Researcher: The target is an HxlR family transcriptional regulator from Sporomusa ovata: MEITKCPIEITLSLISGKWTILIIRELLEAGKRFGELHKSIRPISAKILTQQLREMETNGLIERKVFSEIPPRVEYSLTPLGKSLLPIMVAMRNWGLNATSKHKTKCHYCKQCEPV

The starting binder is a nanobody, numbered sequentially like the target: EVKLVESGGGLVQPGGSLRLSCAASGSTSSPIHMGWYRQTPGKQRDLVADIYRDGSTGYGDSVKGRFTISRDNTKNTVYLQMNSLKPEDTAVYYCYGIDRSFNGYWGQGTQVTVSS

Predicted structure:
């Protein structure tokens, strides 16, 4: 990988997609099938989820595994690179909370990160 | 909210073993990431070991091969088996956990002392 940009810009390009953080959250729990991800990440369409998973696979954040059972089972899981994003997500959440704490503002978006 | 309760610390002779436990309560699901940090006076907390819900693990260089982290997702509990303990392992050991909303939680710490 050539470094032709600021490293922060590289990180942003990998995680700034509308659905990227939610997909990572689901896969931090376990590898999951497409249908499981689709059900968990409402209201994403199947078409958009497919596109996001392909982009994340191309970027090395996830891998697609095919298991040789009958019928074949396909799962998506985080790579070590994908898992390494977790501390960044925690820091971003903490920063956001701290940035609003002095204004007595309750963050309703924190509930969007909780299971439905 | 998640609450972390540590146990298993104490005094042990060099070469001895201890097993630390950390139970997560107050959540409907296991934390997506749990682990242990340790702190000696005047220093920052250092990563000892961590574990994801899928069982993948990481270790700090100074403990690799001597410590083993494991988890029981049905009990929302993480364990740290510490073997071949050395005086430099003396520290307060803190459990941490990260939930689905990327909230980080810390236990109150348990003292481990390795001394002859």
């Amino acid at each position: 990988m050539e470094i032709t940009k600021c490293p922060i810009e590289i990180t942003l390009s990998l995680i700034s997609g509308k659905w990227t953080i939610l997909i990572i959250r689901e896969l931090l729990e376990a590898g999951k099938r497409f249908g499981e991800l689709h059900k968990s990440i409402r209201p994403i369409s199947a078409k958009i989820l497919t596109q996001q998973l392909r982009e994340m696979e191309t970027n090395g954040l996830i891998e697609r595994k095919v298991f040789s059972e009958i019928p074949p089972r396909v799962e998506y899981s985080l790579t070590p690179l994908g898992k390494s994003l977790l501390p960044i997500m925690v820091a971003m959440r903490n920063w956001g909370l701290n940035a609003t704490s002095k204004h007595k503002t309750k963050c309703h978006y924190c509930k969007q990160c909780e299971p439905v | 909210e998640v609450k972390l309760v540590e146990s298993g610390g104490g005094l042990v002779q060099p070469g001895g073993s201890l097993r630390l436990s950390c139970a997560a309560s107050g959540s409907t699901s296991s934390p997506i990431h749990m682990g242990w940090y340790r702190q000696t006076p005047g220093k920052q907390r250092d990563l000892v070991a961590d574990i994801y819900r899928d069982g993948s693990t990481g270790y700090g260089d100074s403990v690799k091969g001597r410590f083993t982290i494991s988890r029981d997702n049905t009990k929302n509990t993480v364990y740290l088996q510490m073997n071949s303990l050395k005086p430099e392992d003396t520290a307060v050991y803190y459990c941490y956990g990260i939930d689905r909303s990327f909230n980080g939680y810390w236990g109150q710490g348990t003292q481990v002392t390795v001394s002859s």

Modeller: All structures and binding effects here are computed, not measured.

Researcher: In the first trial, what would you expect Y52->R/F102->Q/N103->Y to do to binding?

Modeller: Probably weaken it. The binder's Y52 in CDR2 lies against target L28, K83 and L86, while in CDR3, F102 fills a largely hydrophobic patch and N103 hydrogen-bonds to target R93. The variant has no reliable placement, so I can only infer that polar side chains replace these aromatic rings poorly.

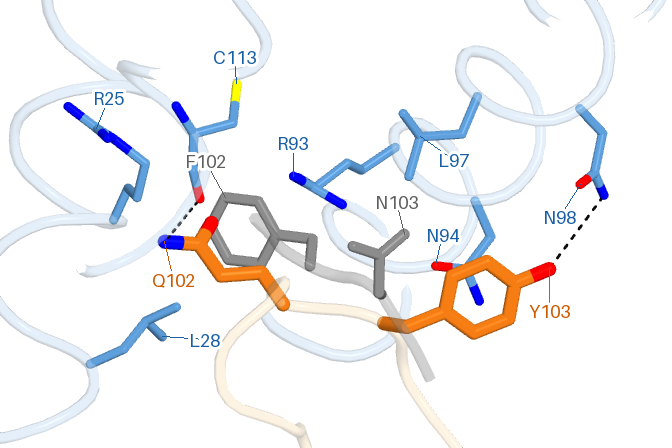
F102->Q/N103->Y near target R25, L28 and R93, with old side chains gray, new ones orange and target residues blue. In every panel, a dashed line is a polar contact in that particular model; the text counts only contacts that most of the models share.

Researcher: How would Y52->W/R53->Y/I98->V change engagement with the target?

Modeller: It is predicted to weaken engagement. In the baseline, binder R53 rests on target E29, and I98 on target L86 and V90. Enlarging residue 52, removing a charge beside E29 or shortening residue 98 could each contribute, but the new contacts are uncertain.

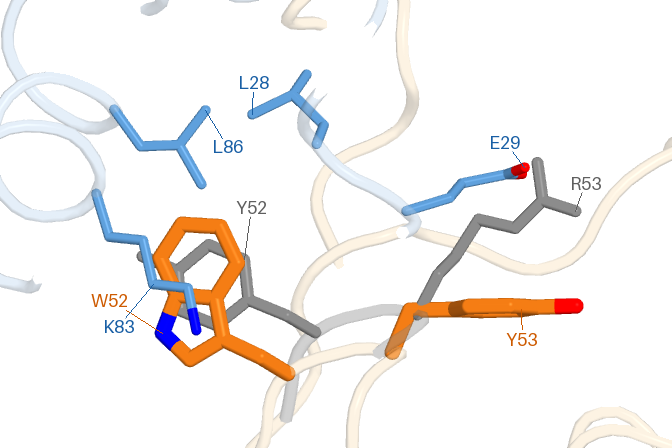
Y52->W/R53->Y beside target L28, E29, K83 and L86.

Researcher: Does the F102->V variant bind more tightly or more loosely than the baseline?

Modeller: More loosely, by prediction. The binder's F102 spans target I21, R25, L86, M89 and V90. With valine, no dependable pose emerges. This lone replacement suggests that hydrophobicity is not enough: the patch seems to need the ring's reach.

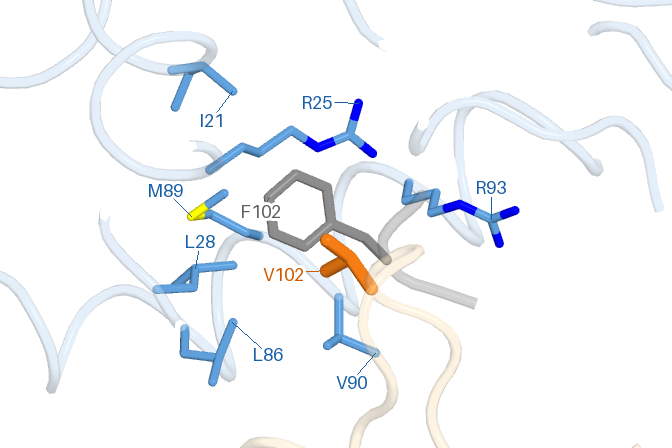
F102->V among target I21, R25, L86, M89 and V90.

Researcher: If the baseline acquires Y52->V/D54->Q/N103->D, which way does binding move?

Modeller: Downward, most likely. The binder's D54 forms a salt bridge with target K83, which neutral glutamine cannot keep. Aspartate at 103 might suit target R93, but the variant's position is unresolved, and the replacements cannot be judged separately.

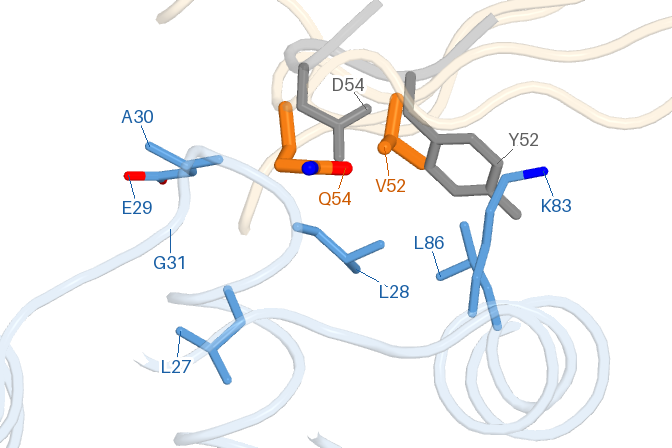
Y52->V/D54->Q near target L28, K83 and L86.

Researcher: What do you expect from Y52->D/R100->N/S101->L?

Modeller: Probably much weaker binding. The binder's R100, although close to the target's positive R25 and K32, forms salt bridges with E26 and E29. The backbone of binder S101 hydrogen-bonds to target R93. There is no trustworthy new pose, but losing those bridges while putting an acid beside target leucines is plausibly costly.

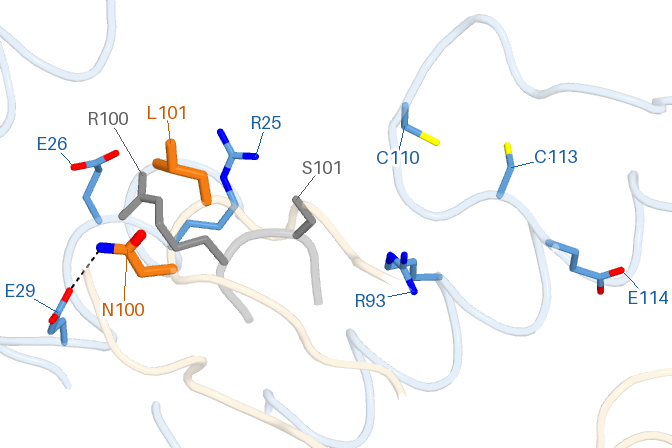
R100->N/S101->L near target R25, E26, E29 and R93.

Researcher: How would H33->Y/R53->K/I98->L affect engagement?

Modeller: The prediction is weaker engagement. The binder's H33 in CDR1 and I98 both touch target L86. These replacements keep a ring, a positive charge and a hydrophobic chain, respectively, yet the variant cannot be placed reliably. Shape may matter, though the contacts do not settle it.

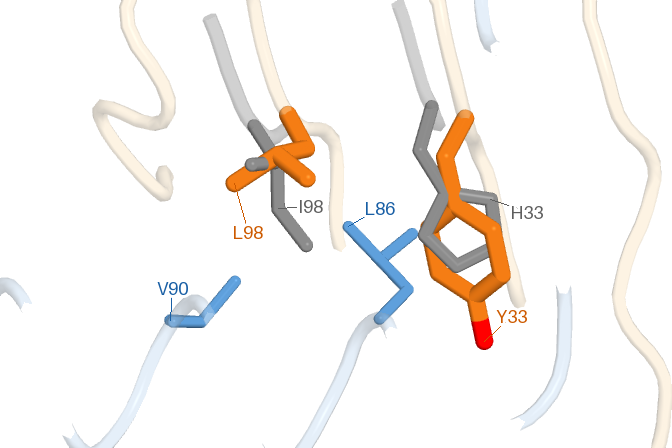
I98->L/H33->Y beside target L86 and V90.

Researcher: Is I98->K/R100->M/S101->I tighter or looser than the baseline?

Modeller: Far looser, as modelled, and without a credible pose. Lysine brings charge to where binder I98 meets the target's nonpolar L86 and V90, while methionine cannot reproduce R100's salt bridges. Both look like chemical mismatches.

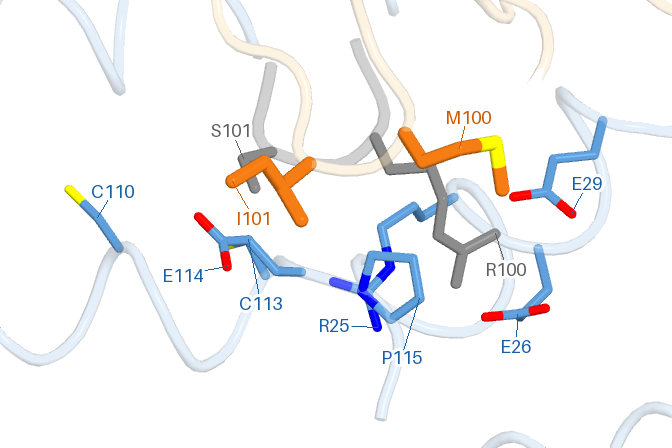
R100->M/S101->I laid onto the baseline pose, near target R25, E26 and E29.

Researcher: Where does binding go with R100->S/S101->R/F102->Y?

Modeller: Probably down. Moving the binder's arginine along by one residue need not preserve its pairing with target E26 and E29, and tyrosine adds a hydroxyl to a mostly nonpolar contact. Both explanations are tentative, since the pose is uncertain.

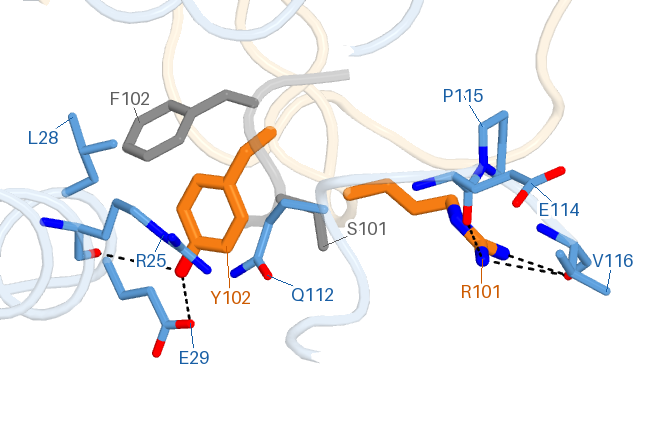
F102->Y/S101->R near target R25, L28 and E29.

Researcher: What should Y52->T do to binding?

Modeller: Probably strengthen it. Tyrosine lies on target L28, K83 and L86 and hydrogen-bonds to K83's backbone; threonine touches E29 instead, and the binder shifts. Its H33 now rests on target L28 and bonds to that backbone, while its I32 reaches E29. Binder D54 and S56 lose their bonds to K83, and R100 no longer packs against E29. The smaller residue may allow a different fit. This becomes the baseline.

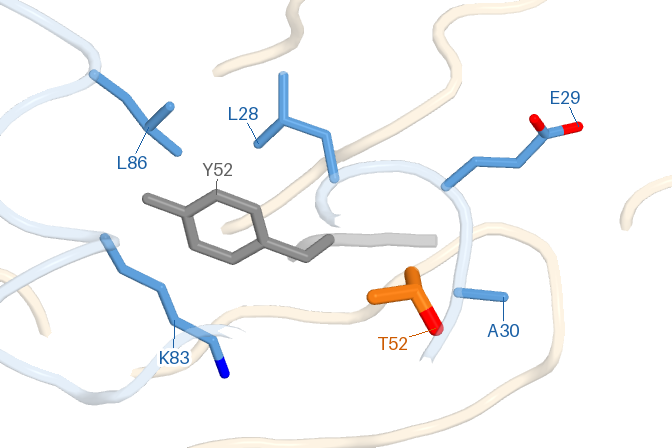
Y52->T near target L28, E29, K83 and L86.

Researcher: How does R53->N/R100->Q/F102->V alter engagement?

Modeller: It is expected to weaken it greatly. In the shifted baseline, both binder arginines form salt bridges with target E29, and R100 also pairs with E26. The variant, which has no clear pose, removes those charges along with a ring already seen to matter.

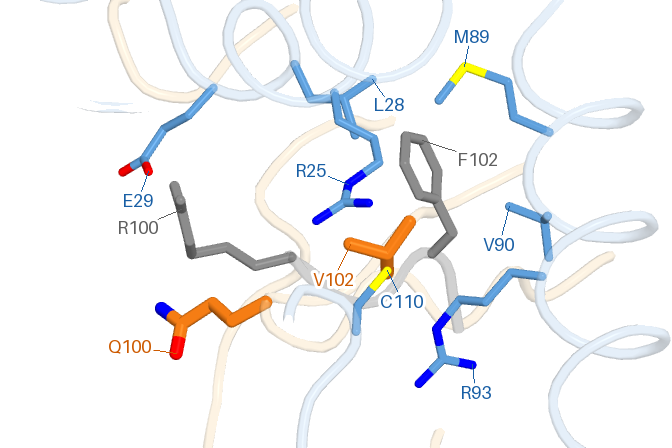
F102->V/R100->Q near target R25, E29, M89 and V90.

Researcher: Would T52->Y/R100->D/N103->W bind more tightly or more loosely?

Modeller: Much more loosely, the prediction says, with no secure placement. Tyrosine undoes the previous gain, and tryptophan replaces binder N103's hydrogen-bonding amide beside target R93. Aspartate at 100 would face target E26 and E29, presumably turning attraction into repulsion.

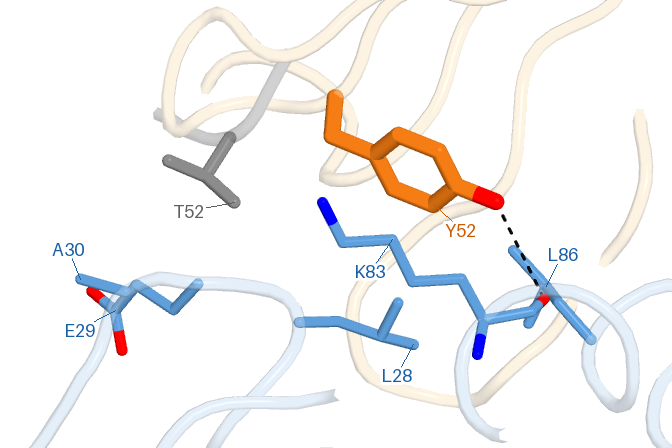
T52->Y near target L28, E29 and K83.

Researcher: Which way does I32->V/S101->D/N103->V move binding?

Modeller: Upward, most likely. Binder V32 keeps isoleucine's contacts with target L28 and E29. D101 retains the backbone hydrogen bond to target R93 and adds a salt bridge with R25, though serine's contact with Q112 goes. V103 lies against R93 instead of hydrogen-bonding to it, and binder F102 loses touch with R93. The new charge pair is a plausible benefit, but is not isolated. All three replacements enter the baseline.

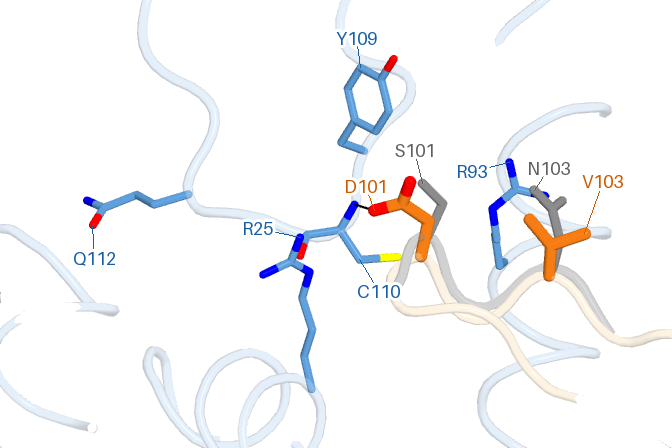
S101->D/N103->V beside target R25, R93 and Q112.

Researcher: What would you expect of G58->L/F102->E/V103->I?

Modeller: Probably a large loss of binding. Binder G58 only grazes target K83, and V103 rests on R93. Although the new pose is unreliable, I suspect the glutamate most: it puts charge where F102 meets target I21, I24, L28, M89 and V90.

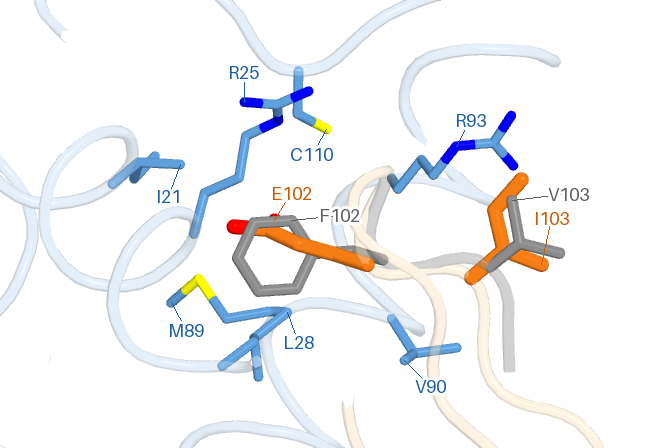
F102->E/V103->I laid onto the baseline pose, near target I21, M89, V90 and R93.

Researcher: How would T52->Q change engagement?

Modeller: Predicted engagement stays about the same. Glutamine keeps threonine's contact with target E29 and hydrogen-bonds to the backbone of L27 and L28. Binder R53 gains a salt bridge with E29, but H33 loses its packing on L28. These changes may cancel out, and the baseline keeps T52.

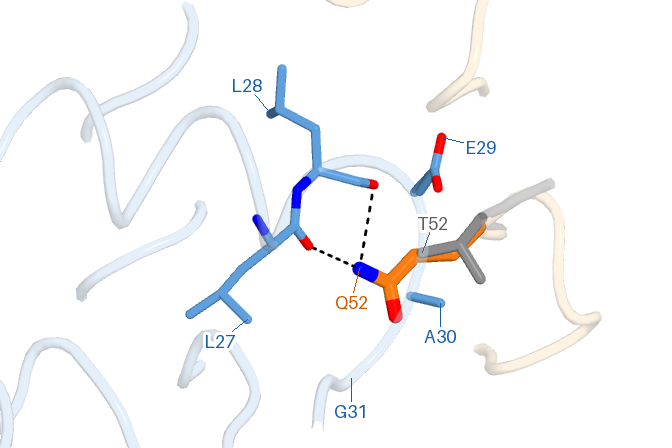
T52->Q beside target L27, L28 and E29.

Researcher: Does R53->S/G58->S/F102->Y bind more tightly or more loosely?

Modeller: More loosely, in the prediction. Binder S58 hydrogen-bonds to target K83, and Y102 to the backbone of I21 and R25. However, residue 102 loses target V90 while picking up R93, S53 gives up arginine's backbone bond to E29, and binder R100 loses its bridge to E29. The added hydrogen bonds apparently do not compensate.

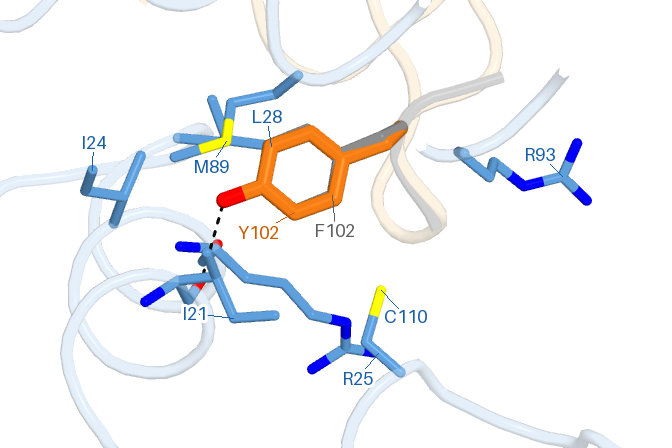
F102->Y among target I21, R25, M89 and R93.

Researcher: If the baseline acquires H33->N/T52->F/G104->L, where does binding go?

Modeller: Sharply upward, most likely. Binder F52 leaves threonine's spot by target E29 and covers L28, K83 and L86. N33 keeps contact with L86 but loses histidine's packing and hydrogen bond at L28, while L104, like glycine, merely brushes V90. Binder D54 and S56 regain their bonds to K83, and R53 rests on E29. In exchange, binder D50 releases K83 and D54 leaves target A30.

This resembles the starting arrangement, where tyrosine fares worse than threonine, so a ring alone is not the explanation. The missing hydroxyl or the changed neighbours may matter. All three replacements are carried forward.

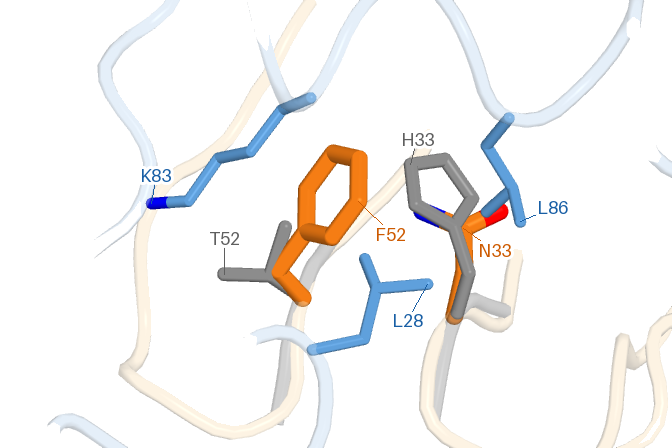
T52->F/H33->N beside target L28, K83 and L86, with the previous binder laid onto the new pose.

Researcher: What should F102->D do to binding?

Modeller: Probably weaken it severely. The binder's ring contacts target I21, R25, L28, L86, M89, V90 and C110, whereas the aspartate variant finds no convincing pose. A short, charged side chain would leave this patch unfilled and be costly to bury.

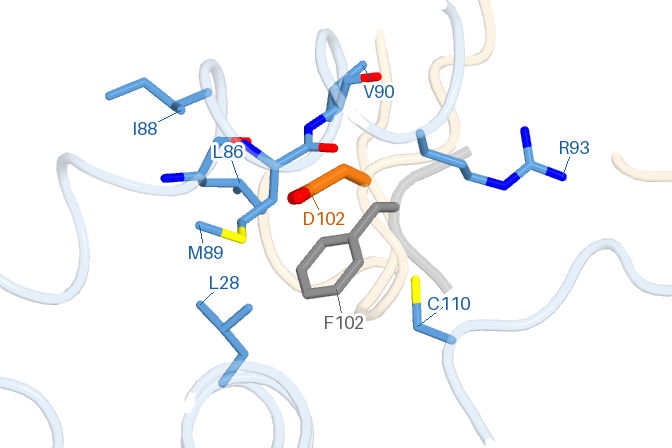
F102->D laid onto the baseline pose, near target L28, L86, M89 and V90.

Researcher: Which design comes out best, and what does this target want?

Modeller: The best carries I32->V/H33->N/Y52->F/S101->D/N103->V/G104->L. It is predicted to bind far better than the start, with moderate confidence in its interface: EVKLVESGGGLVQPGGSLRLSCAASGSTSSPVNMGWYRQTPGKQRDLVADIFRDGSTGYGDSVKGRFTISRDNTKNTVYLQMNSLKPEDTAVYYCYGIDRDFVLYWGQGTQVTVSS

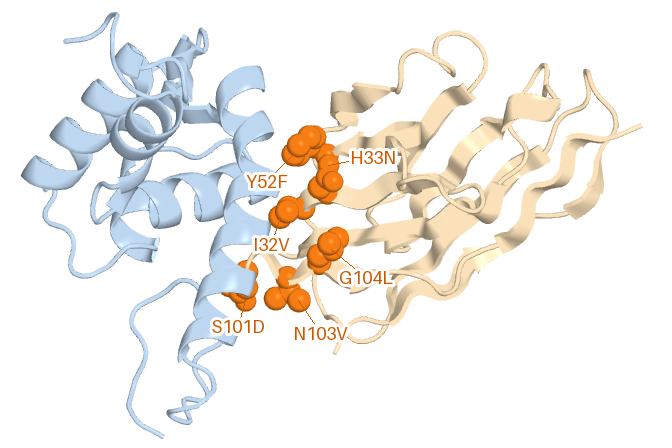
The whole final complex, with the target pale blue, the binder pale orange and side chains that differ from the start as orange spheres.

Modeller: The predictions favor hydrophobic coverage of the target's helices, bordered by matched charges. The clearest preference is phenylalanine at binder 102, against target I21, L28, L86, M89 and V90, with I98 alongside. Binder 52 depends on context: threonine or glutamine suits the shifted pose, while the best design pairs phenylalanine with N33.

Around that core, they favor binder R100 facing target E26 and E29, R53 beside E29, D54 and S56 at K83, D101 at R25, and V103 against R93, although these are only tested in combinations or left unchanged. They disfavor a small or charged residue at 102, and every variant lacking R100 fares worse. Extra hydrogen bonds alone bring no assured gain.